The target is a ParB/Sulfiredoxin domain-containing protein from Chitinophagaceae.

Target sequence: MLKIISKENLATFIVENEIALIPTHAKLSLPIINRMYRKMSAGIRFPAIKVEGRLICDGHHRYLASLLAKFPLERIPGMITSATSGVQWTSVCFEETDWDTSEEINFLNAQDAEYNNIDIAELAVLLQ

Starting binder sequence: MSRIKEVDPKIDGDVITLTVTYEDGTTQTLERKVEVDAKGRRSAKFTGDIPYVKSIVARAIDPNTVEVQLNTH

Predicted starting complex, target first:
Amino acid sequence: MLKIISKENLATFIVENEIALIPTHAKLSLPIINRMYRKMSAGIRFPAIKVEGRLICDGHHRYLASLLAKFPLERIPGMITSATSGVQWTSVCFEETDWDTSEEINFLNAQDAEYNNIDIAELAVLLQ
Amino acid sequence: MSRIKEVDPKIDGDVITLTVTYEDGTTQTLERKVEVDAKGRRSAKFTGDIPYVKSIVARAIDPNTVEVQLNTH
């Protein structure tokens, strides 16, 4: 179990594993993946990802986090558009920049707690 | 910051309109022309200033019915 997901260990994971689903985003946020990885490692459940064929329509960050944490997520049918195209995982840019603000992180923590039927204080204890 | 309470899609010809209602009671209207993929499916992708959502995909499943998908992390 990795304590922190770095660009380096994520790149190694991608090369060493055959990842079943195909990304449709060129960039992902490493801090978001890390937050979801920590939550999943603590037993926090997340909603199903959305898939059409082998293409990820919704949930790229939580999909990768789920593979790293060995915490399988459900899959439900998704919708692609004419602009949607698969890329290779090796070509995805994992940005160090956190795409979420502190306010958004607080909101998502409350949402995650609600989805898991726990108080936000219980979530905070689990993530210590 | 207010999250989406409801998305009401409509289609008229080649234009999909979304009426987005937020939990604070405010509304936003978004319009996009449909695009047709290689399999003939008519859809539109809405991006931009939508709190807590990366995008919304809308697909016409028949001449009068539009399905929506909210995309997040």

All structures and effects on binding described here come from computed models of the complex, not from measurement.

The first step swaps I to L at position 11 and E to P at position 67 of the binder. There is reason to expect that the pair makes binding much weaker. I11 has no lasting target contact, whereas E67, in strand 7, rests against target M79. The variant cannot be placed reliably. Proline lacks a backbone NH and may disrupt the strand, but the swaps are not tested separately. The starting design remains the baseline, the best design so far.

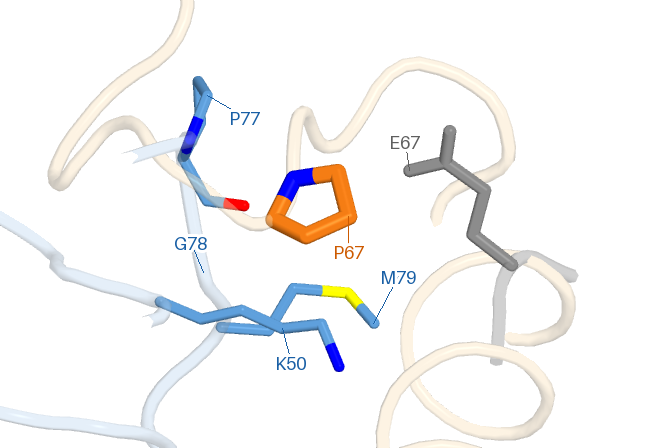
E to P at position 67, overlaid on the earlier pose near target K50, G78 and M79, with the old side chain gray, the new one orange and target residues blue. Each close-up shows one of several predicted models, with close polar atoms joined by dashes; the text counts only contacts that most of the models share.

Next come E to Y at position 35 and H to Y at position 73. Put simply, the modelled binder sticks far less tightly. E35, in strand 4, hydrogen-bonds to target S82. The terminal H73 lies against target I32 and H61, with hydrogen bonds to D100 and the backbone of H60 through R62. No dependable pose emerges with the tyrosines, and either could be responsible.

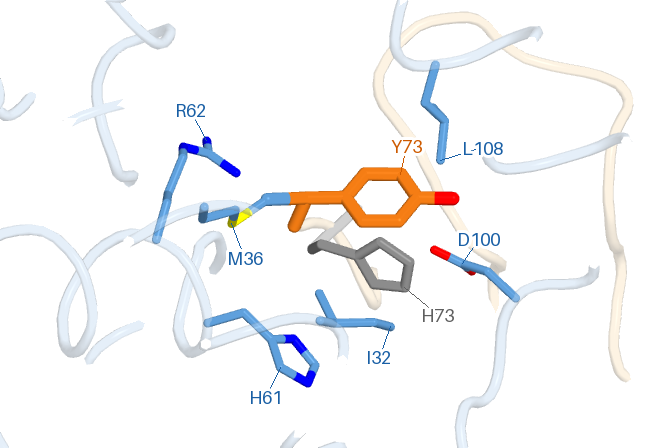
H to Y at position 73, with target I32, H61, R62 and D100.

Against the baseline, V to D at position 57 likely ties on binding. In strand 6, valine touches target M79 and T81, while aspartate keeps only T81. Binder S43 gains contact with T81, and binder R41 and R59 lose their salt bridges to target E52. Those bridges appear dispensable, but valine stays.

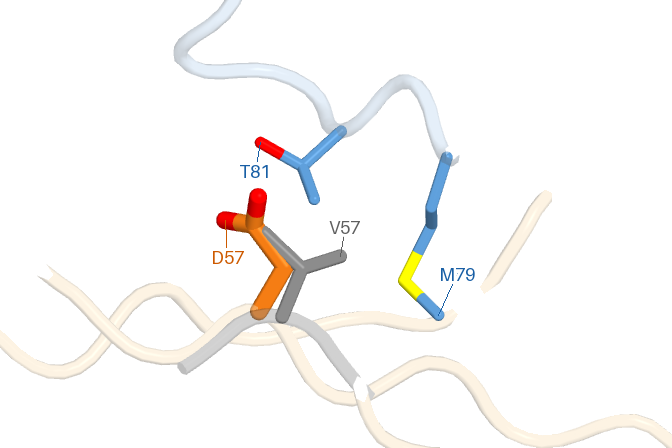
V to D at position 57, with target M79 and T81.

With M to R at position 1, predicted affinity roughly equals that of the baseline. Methionine touches target E103 and bonds to it through the backbone. Arginine finds no lasting partner despite the nearby acids, so the terminus seems to contribute little at this stage. M1 is retained.

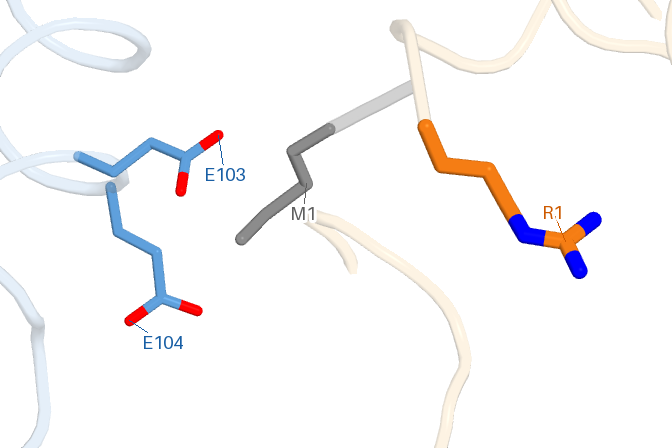
M to R at position 1, with target E103 and E104.

There is reason to expect that L to K at position 70 makes binding much weaker. L70, in strand 7, forms a backbone hydrogen bond to target K50, and the lysine variant has no trustworthy pose. Lysine has the same backbone groups, so leucine's hydrophobic side chain may be needed to hold the strand in place.

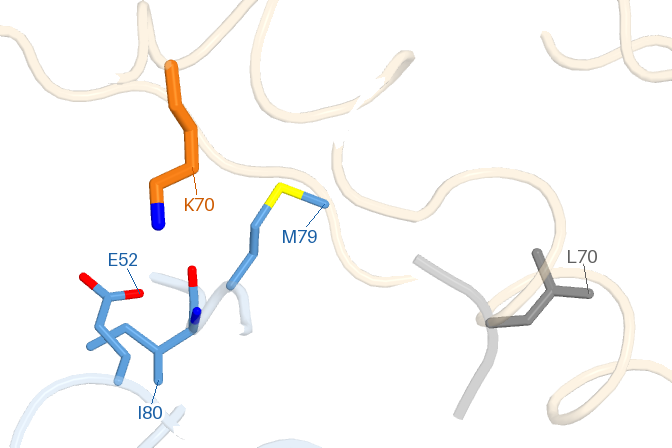
L to K at position 70, overlaid on the earlier pose near target E52, M79 and I80.

The following step swaps L to N at position 70. Put simply, this binder is predicted to stick far less tightly. Again no reliable complex forms to preserve the bond to target K50. Asparagine is neutral, so charge alone cannot explain both results. The shared loss of leucine's nonpolar bulk is more plausible, and L70 stays.

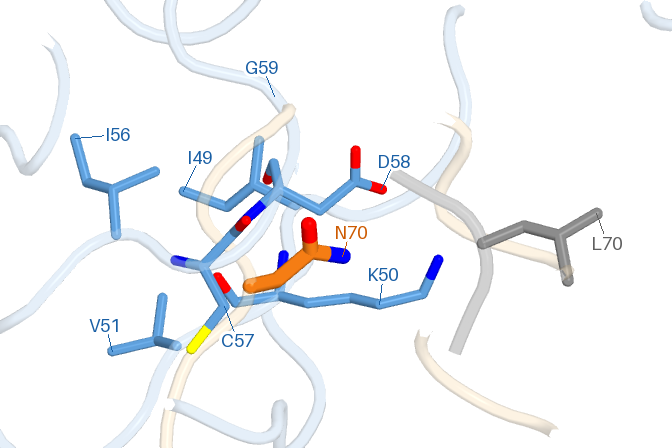
L to N at position 70, overlaid on the earlier pose near target K50, C57 and D58.

Against the baseline, K to R at position 54 likely wins on binding by a wide margin. From strand 6, lysine grazes target W99, while arginine brushes both W99 and D100. Its flat, positive guanidinium group suits an aromatic ring beside an acid. Binder M1 gains target F107, and P51 replaces Y52 against target E104, while binder E35 and R41 lose their bonds to S82 and E52. Some of the benefit may come from this resettling. The R54 design becomes the baseline.

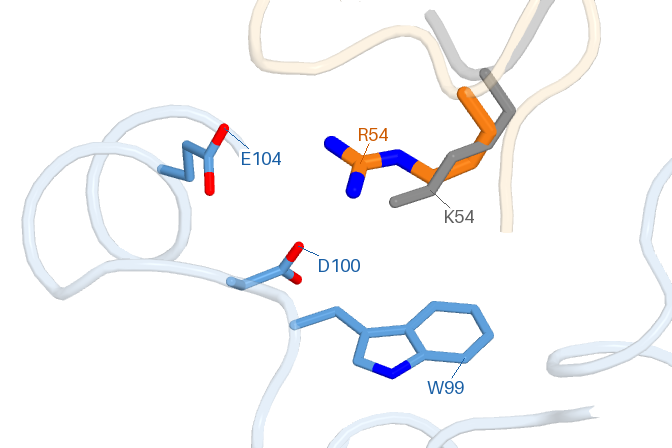
K to R at position 54, with target W99, D100 and E104.

With R to Y at position 59, modelled affinity trails the baseline badly. R59, also in strand 6, lies along target M79 and hydrogen-bonds to the backbone of I80. The tyrosine variant yields no credible pose, perhaps because a rigid ring cannot reproduce that long, flexible reach.

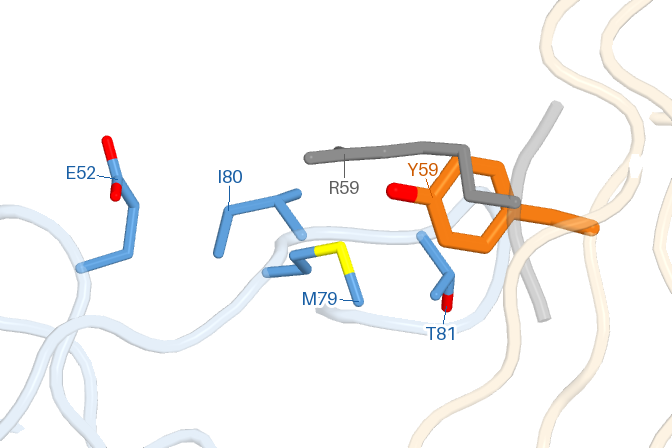
R to Y at position 59, with target E52, M79, I80 and T81.

The next step combines P to K at position 51 with H to Y at position 73. There is reason to expect much weaker binding. Lysine loses the contact that the loop proline makes with target E104. Tyrosine keeps histidine's contacts and adds target L108 and a backbone bond to H60, and binder E35 regains S82. Losing proline's rigidity may outweigh these gains, although neither swap is isolated.

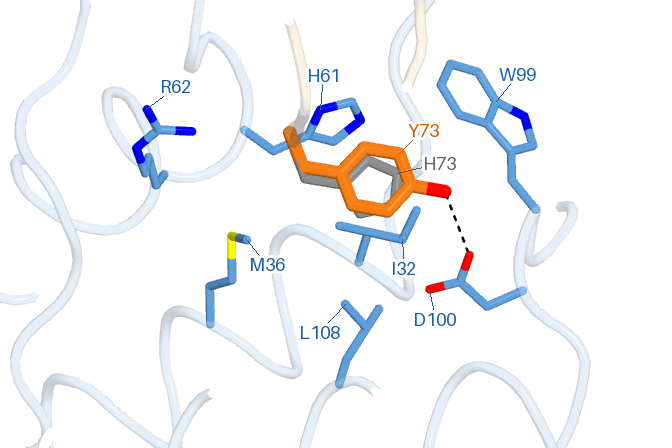
H to Y at position 73, with target I32, M36, H61, D100 and L108.

Now D to E at position 37 accompanies H to N at position 73. Put simply, the binder is expected to stick more tightly. In strand 4, the longer glutamate reaches target T81 as well as S82, while binder V57 loses T81. Asparagine gives up target M36 and D100 but keeps I32, H61 and backbone bonds to H61 and R62. The contacts do not clearly explain the gain. Both swaps enter the baseline.

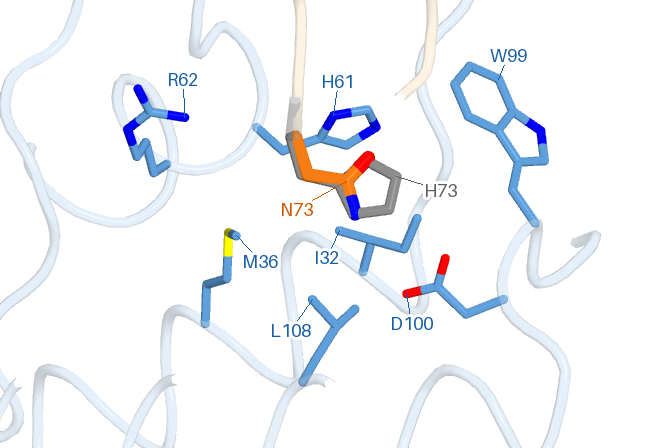
H to N at position 73, with target I32, M36, H61, R62 and D100.

Against the baseline, V to L at position 20 with E to A at position 67 likely loses heavily. Position 20, in strand 2, has no lasting target contact with either residue. Alanine only skims target M79, where glutamate rests fully, and binder L70 loses its backbone bond to target K50. The shorter side chain may loosen strand 7, or the larger leucine may disturb the fold.

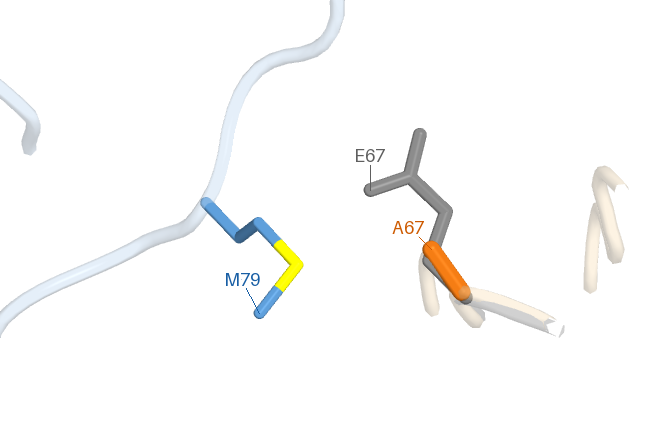
E to A at position 67 near target M79, with the old binder overlaid on the new pose.

With R to K at position 54, predicted affinity trails that of the baseline. In the current complex, arginine lies against target W99 and forms a salt bridge with D100. Lysine instead touches and hydrogen-bonds to target H25, while binder N73 gains a bond to H61. Both residues are positive, so arginine's shape and bonding pattern appear to matter. R54 stays.

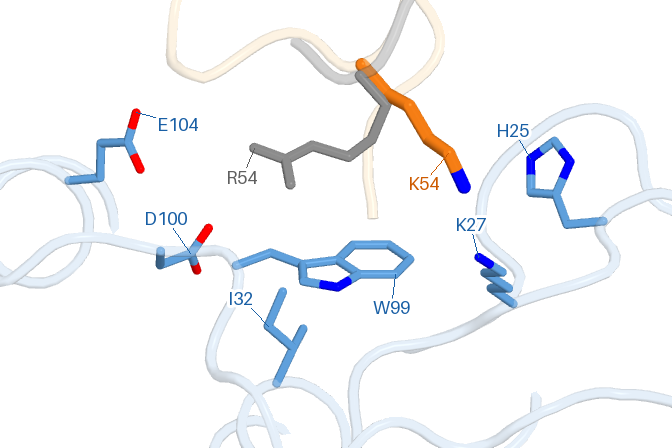
R to K at position 54, with target H25, W99 and D100.

There is reason to expect that N to Y at position 71 makes binding weaker. In strand 7, asparagine lightly touches target C57 and D58. Tyrosine presses against both, reaches K50 and hydrogen-bonds to the backbone of M79. These added contacts do not account for the loss, though the ring may crowd a region already served by binder Q69.

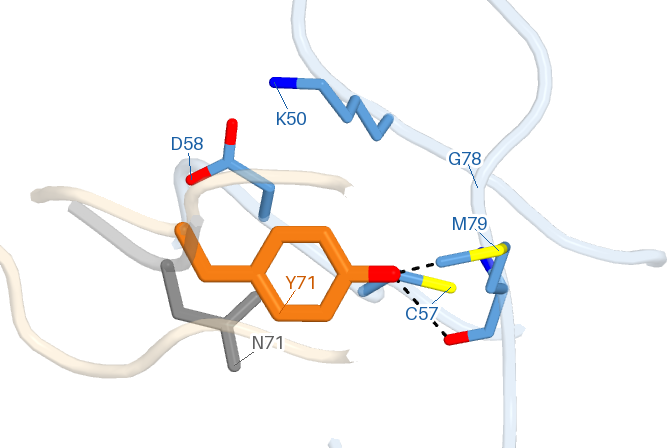
N to Y at position 71, with target K50, C57, D58 and M79.

Another step swaps A to L at position 58. Put simply, the modelled binder sticks about as before. This strand 6 alanine makes no lasting target contact, and leucine only grazes target M79. Extra hydrophobic bulk seems to offer little here, and alanine is kept.

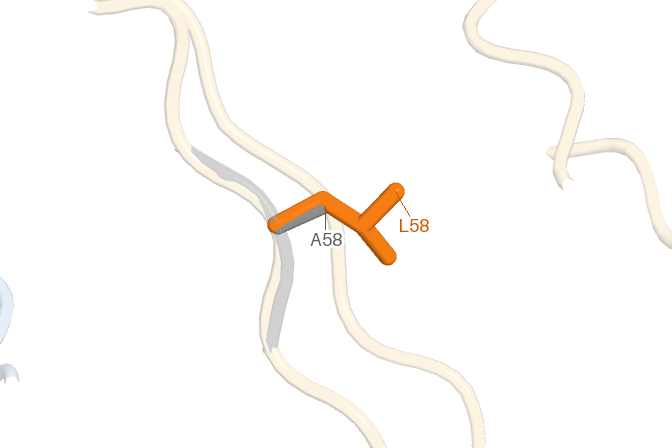
Close-up of A to L at position 58.

Against the baseline, E to D at position 37 with K to A at position 39 likely ties. Aspartate keeps target S82 but loses T81, and loop position 39 has no lasting contact either way. This suggests that N73 matters more than E37 in their earlier joint gain, although the second swap clouds the comparison. The baseline is unchanged.

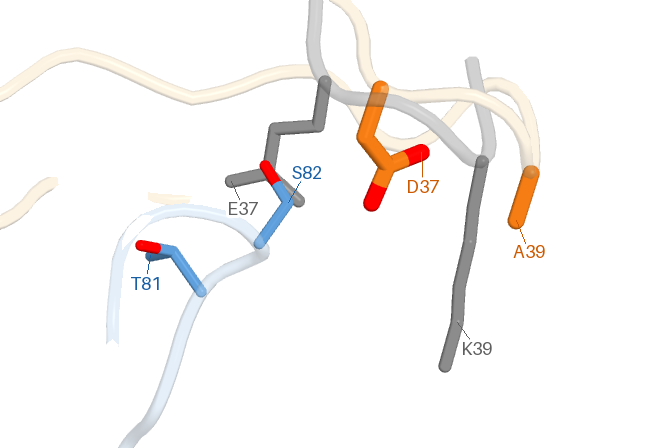
E to D at position 37 and K to A at position 39, with target T81 and S82.

With M to R at position 1, now on the current baseline, computed affinity falls far behind. Methionine here lies across target E103, E104 and F107, and arginine holds none of them. Binder R3 loses its salt bridge to target E114, and Y52 displaces P51 at E104. The same swap was neutral earlier, so methionine seems to matter once it settles against F107.

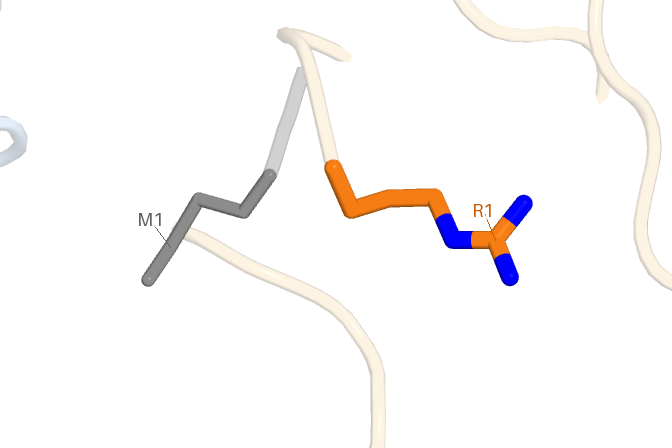
M to R at position 1, with the old binder overlaid on the new pose.

The next step pairs M to D at position 1 with P to K at position 51. There is reason to expect much weaker binding. Aspartate keeps only a glancing contact with target F107, and lysine only skims E104, which binder Y52 now touches. An acid seems ill suited beside two target glutamates, but either swap could cause the loss.

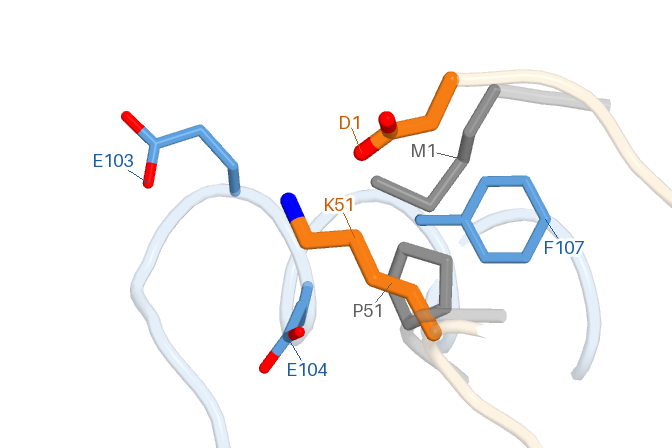
M to D at position 1 and P to K at position 51, with target E103, E104 and F107.

Then come Q to N at position 69 and N to I at position 73. Put simply, the binder is predicted to stick far less tightly. Q69, in strand 7, touches target K50 and M79 and hydrogen-bonds to the M79 backbone, while N73 bonds to the H61 and R62 backbone. The variant cannot be positioned reliably. A shorter amide might fall short at 69, or a branched side chain might fit poorly at 73.

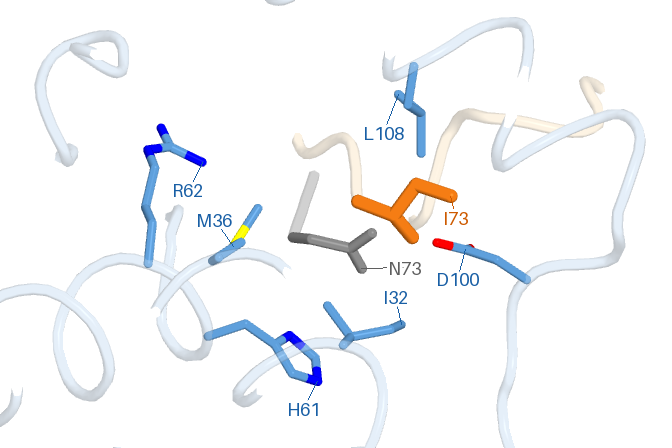
N to I at position 73, overlaid on the earlier pose near target I32, H61 and R62.

Against the baseline, Y to F at position 52 likely loses on binding. The loop tyrosine rests on target F107. Phenylalanine also touches E104 and L108, and binder N73 gains a hydrogen bond to H61. The contacts leave the loss unexplained, but the swap removes only a hydroxyl, which may help position the ring. Y52 stays.

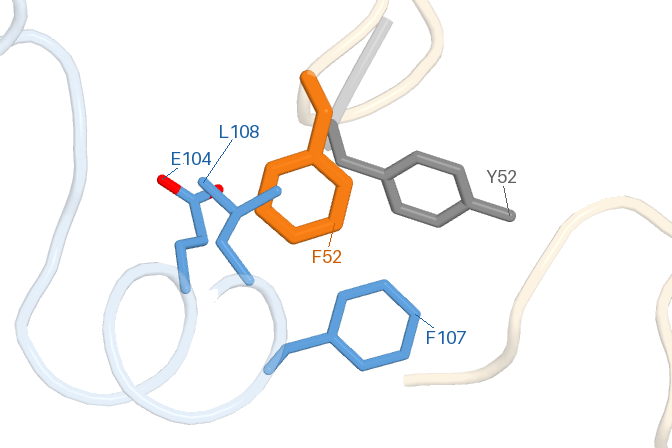
Y to F at position 52, with target E104, F107 and L108.

The best design carries three swaps: D to E at position 37, K to R at position 54 and H to N at position 73. Its modelled interface is confident, and it is predicted to bind far better than the start.

Final binder sequence: MSRIKEVDPKIDGDVITLTVTYEDGTTQTLERKVEVEAKGRRSAKFTGDIPYVRSIVARAIDPNTVEVQLNTN

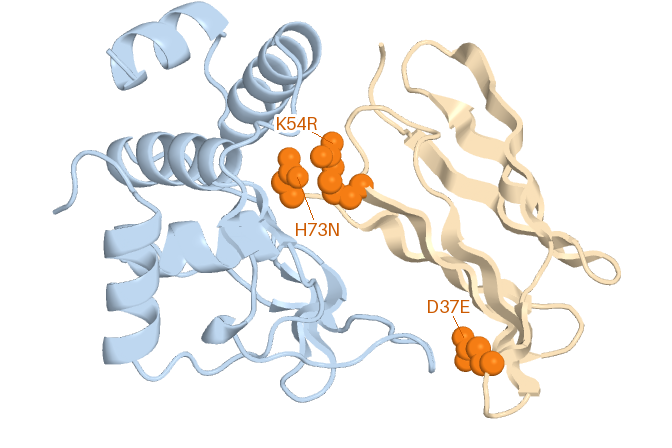
The whole final complex, with the target pale blue, the binder pale orange and the changed side chains as orange spheres.

For this target, the predictions favor arginine at binder position 54, beside target W99 and D100. Along the target helix bearing E103, E104 and F107, they favor methionine at 1, tyrosine at 52 and probably proline at 51, with R3 reaching E114. Around target M79, they favor the long R59 and, on evidence from paired swaps only, E67 and Q69. Position 70 appears to need a hydrophobic side chain while its backbone bonds to target K50. At the binder's end, T72 bonds to target D58 and R62, and a compact, polar N73 suits the backbone of H61 and R62.

Binder positions 37, 39, 57 and 58 look more tolerant. The predictions argue against polar residues at 70, tyrosine at 59 or 71, and charge at position 1 once it meets target F107. They also warn against adding bulk merely to touch more of the target, since several variants gain contacts yet are expected to bind less well.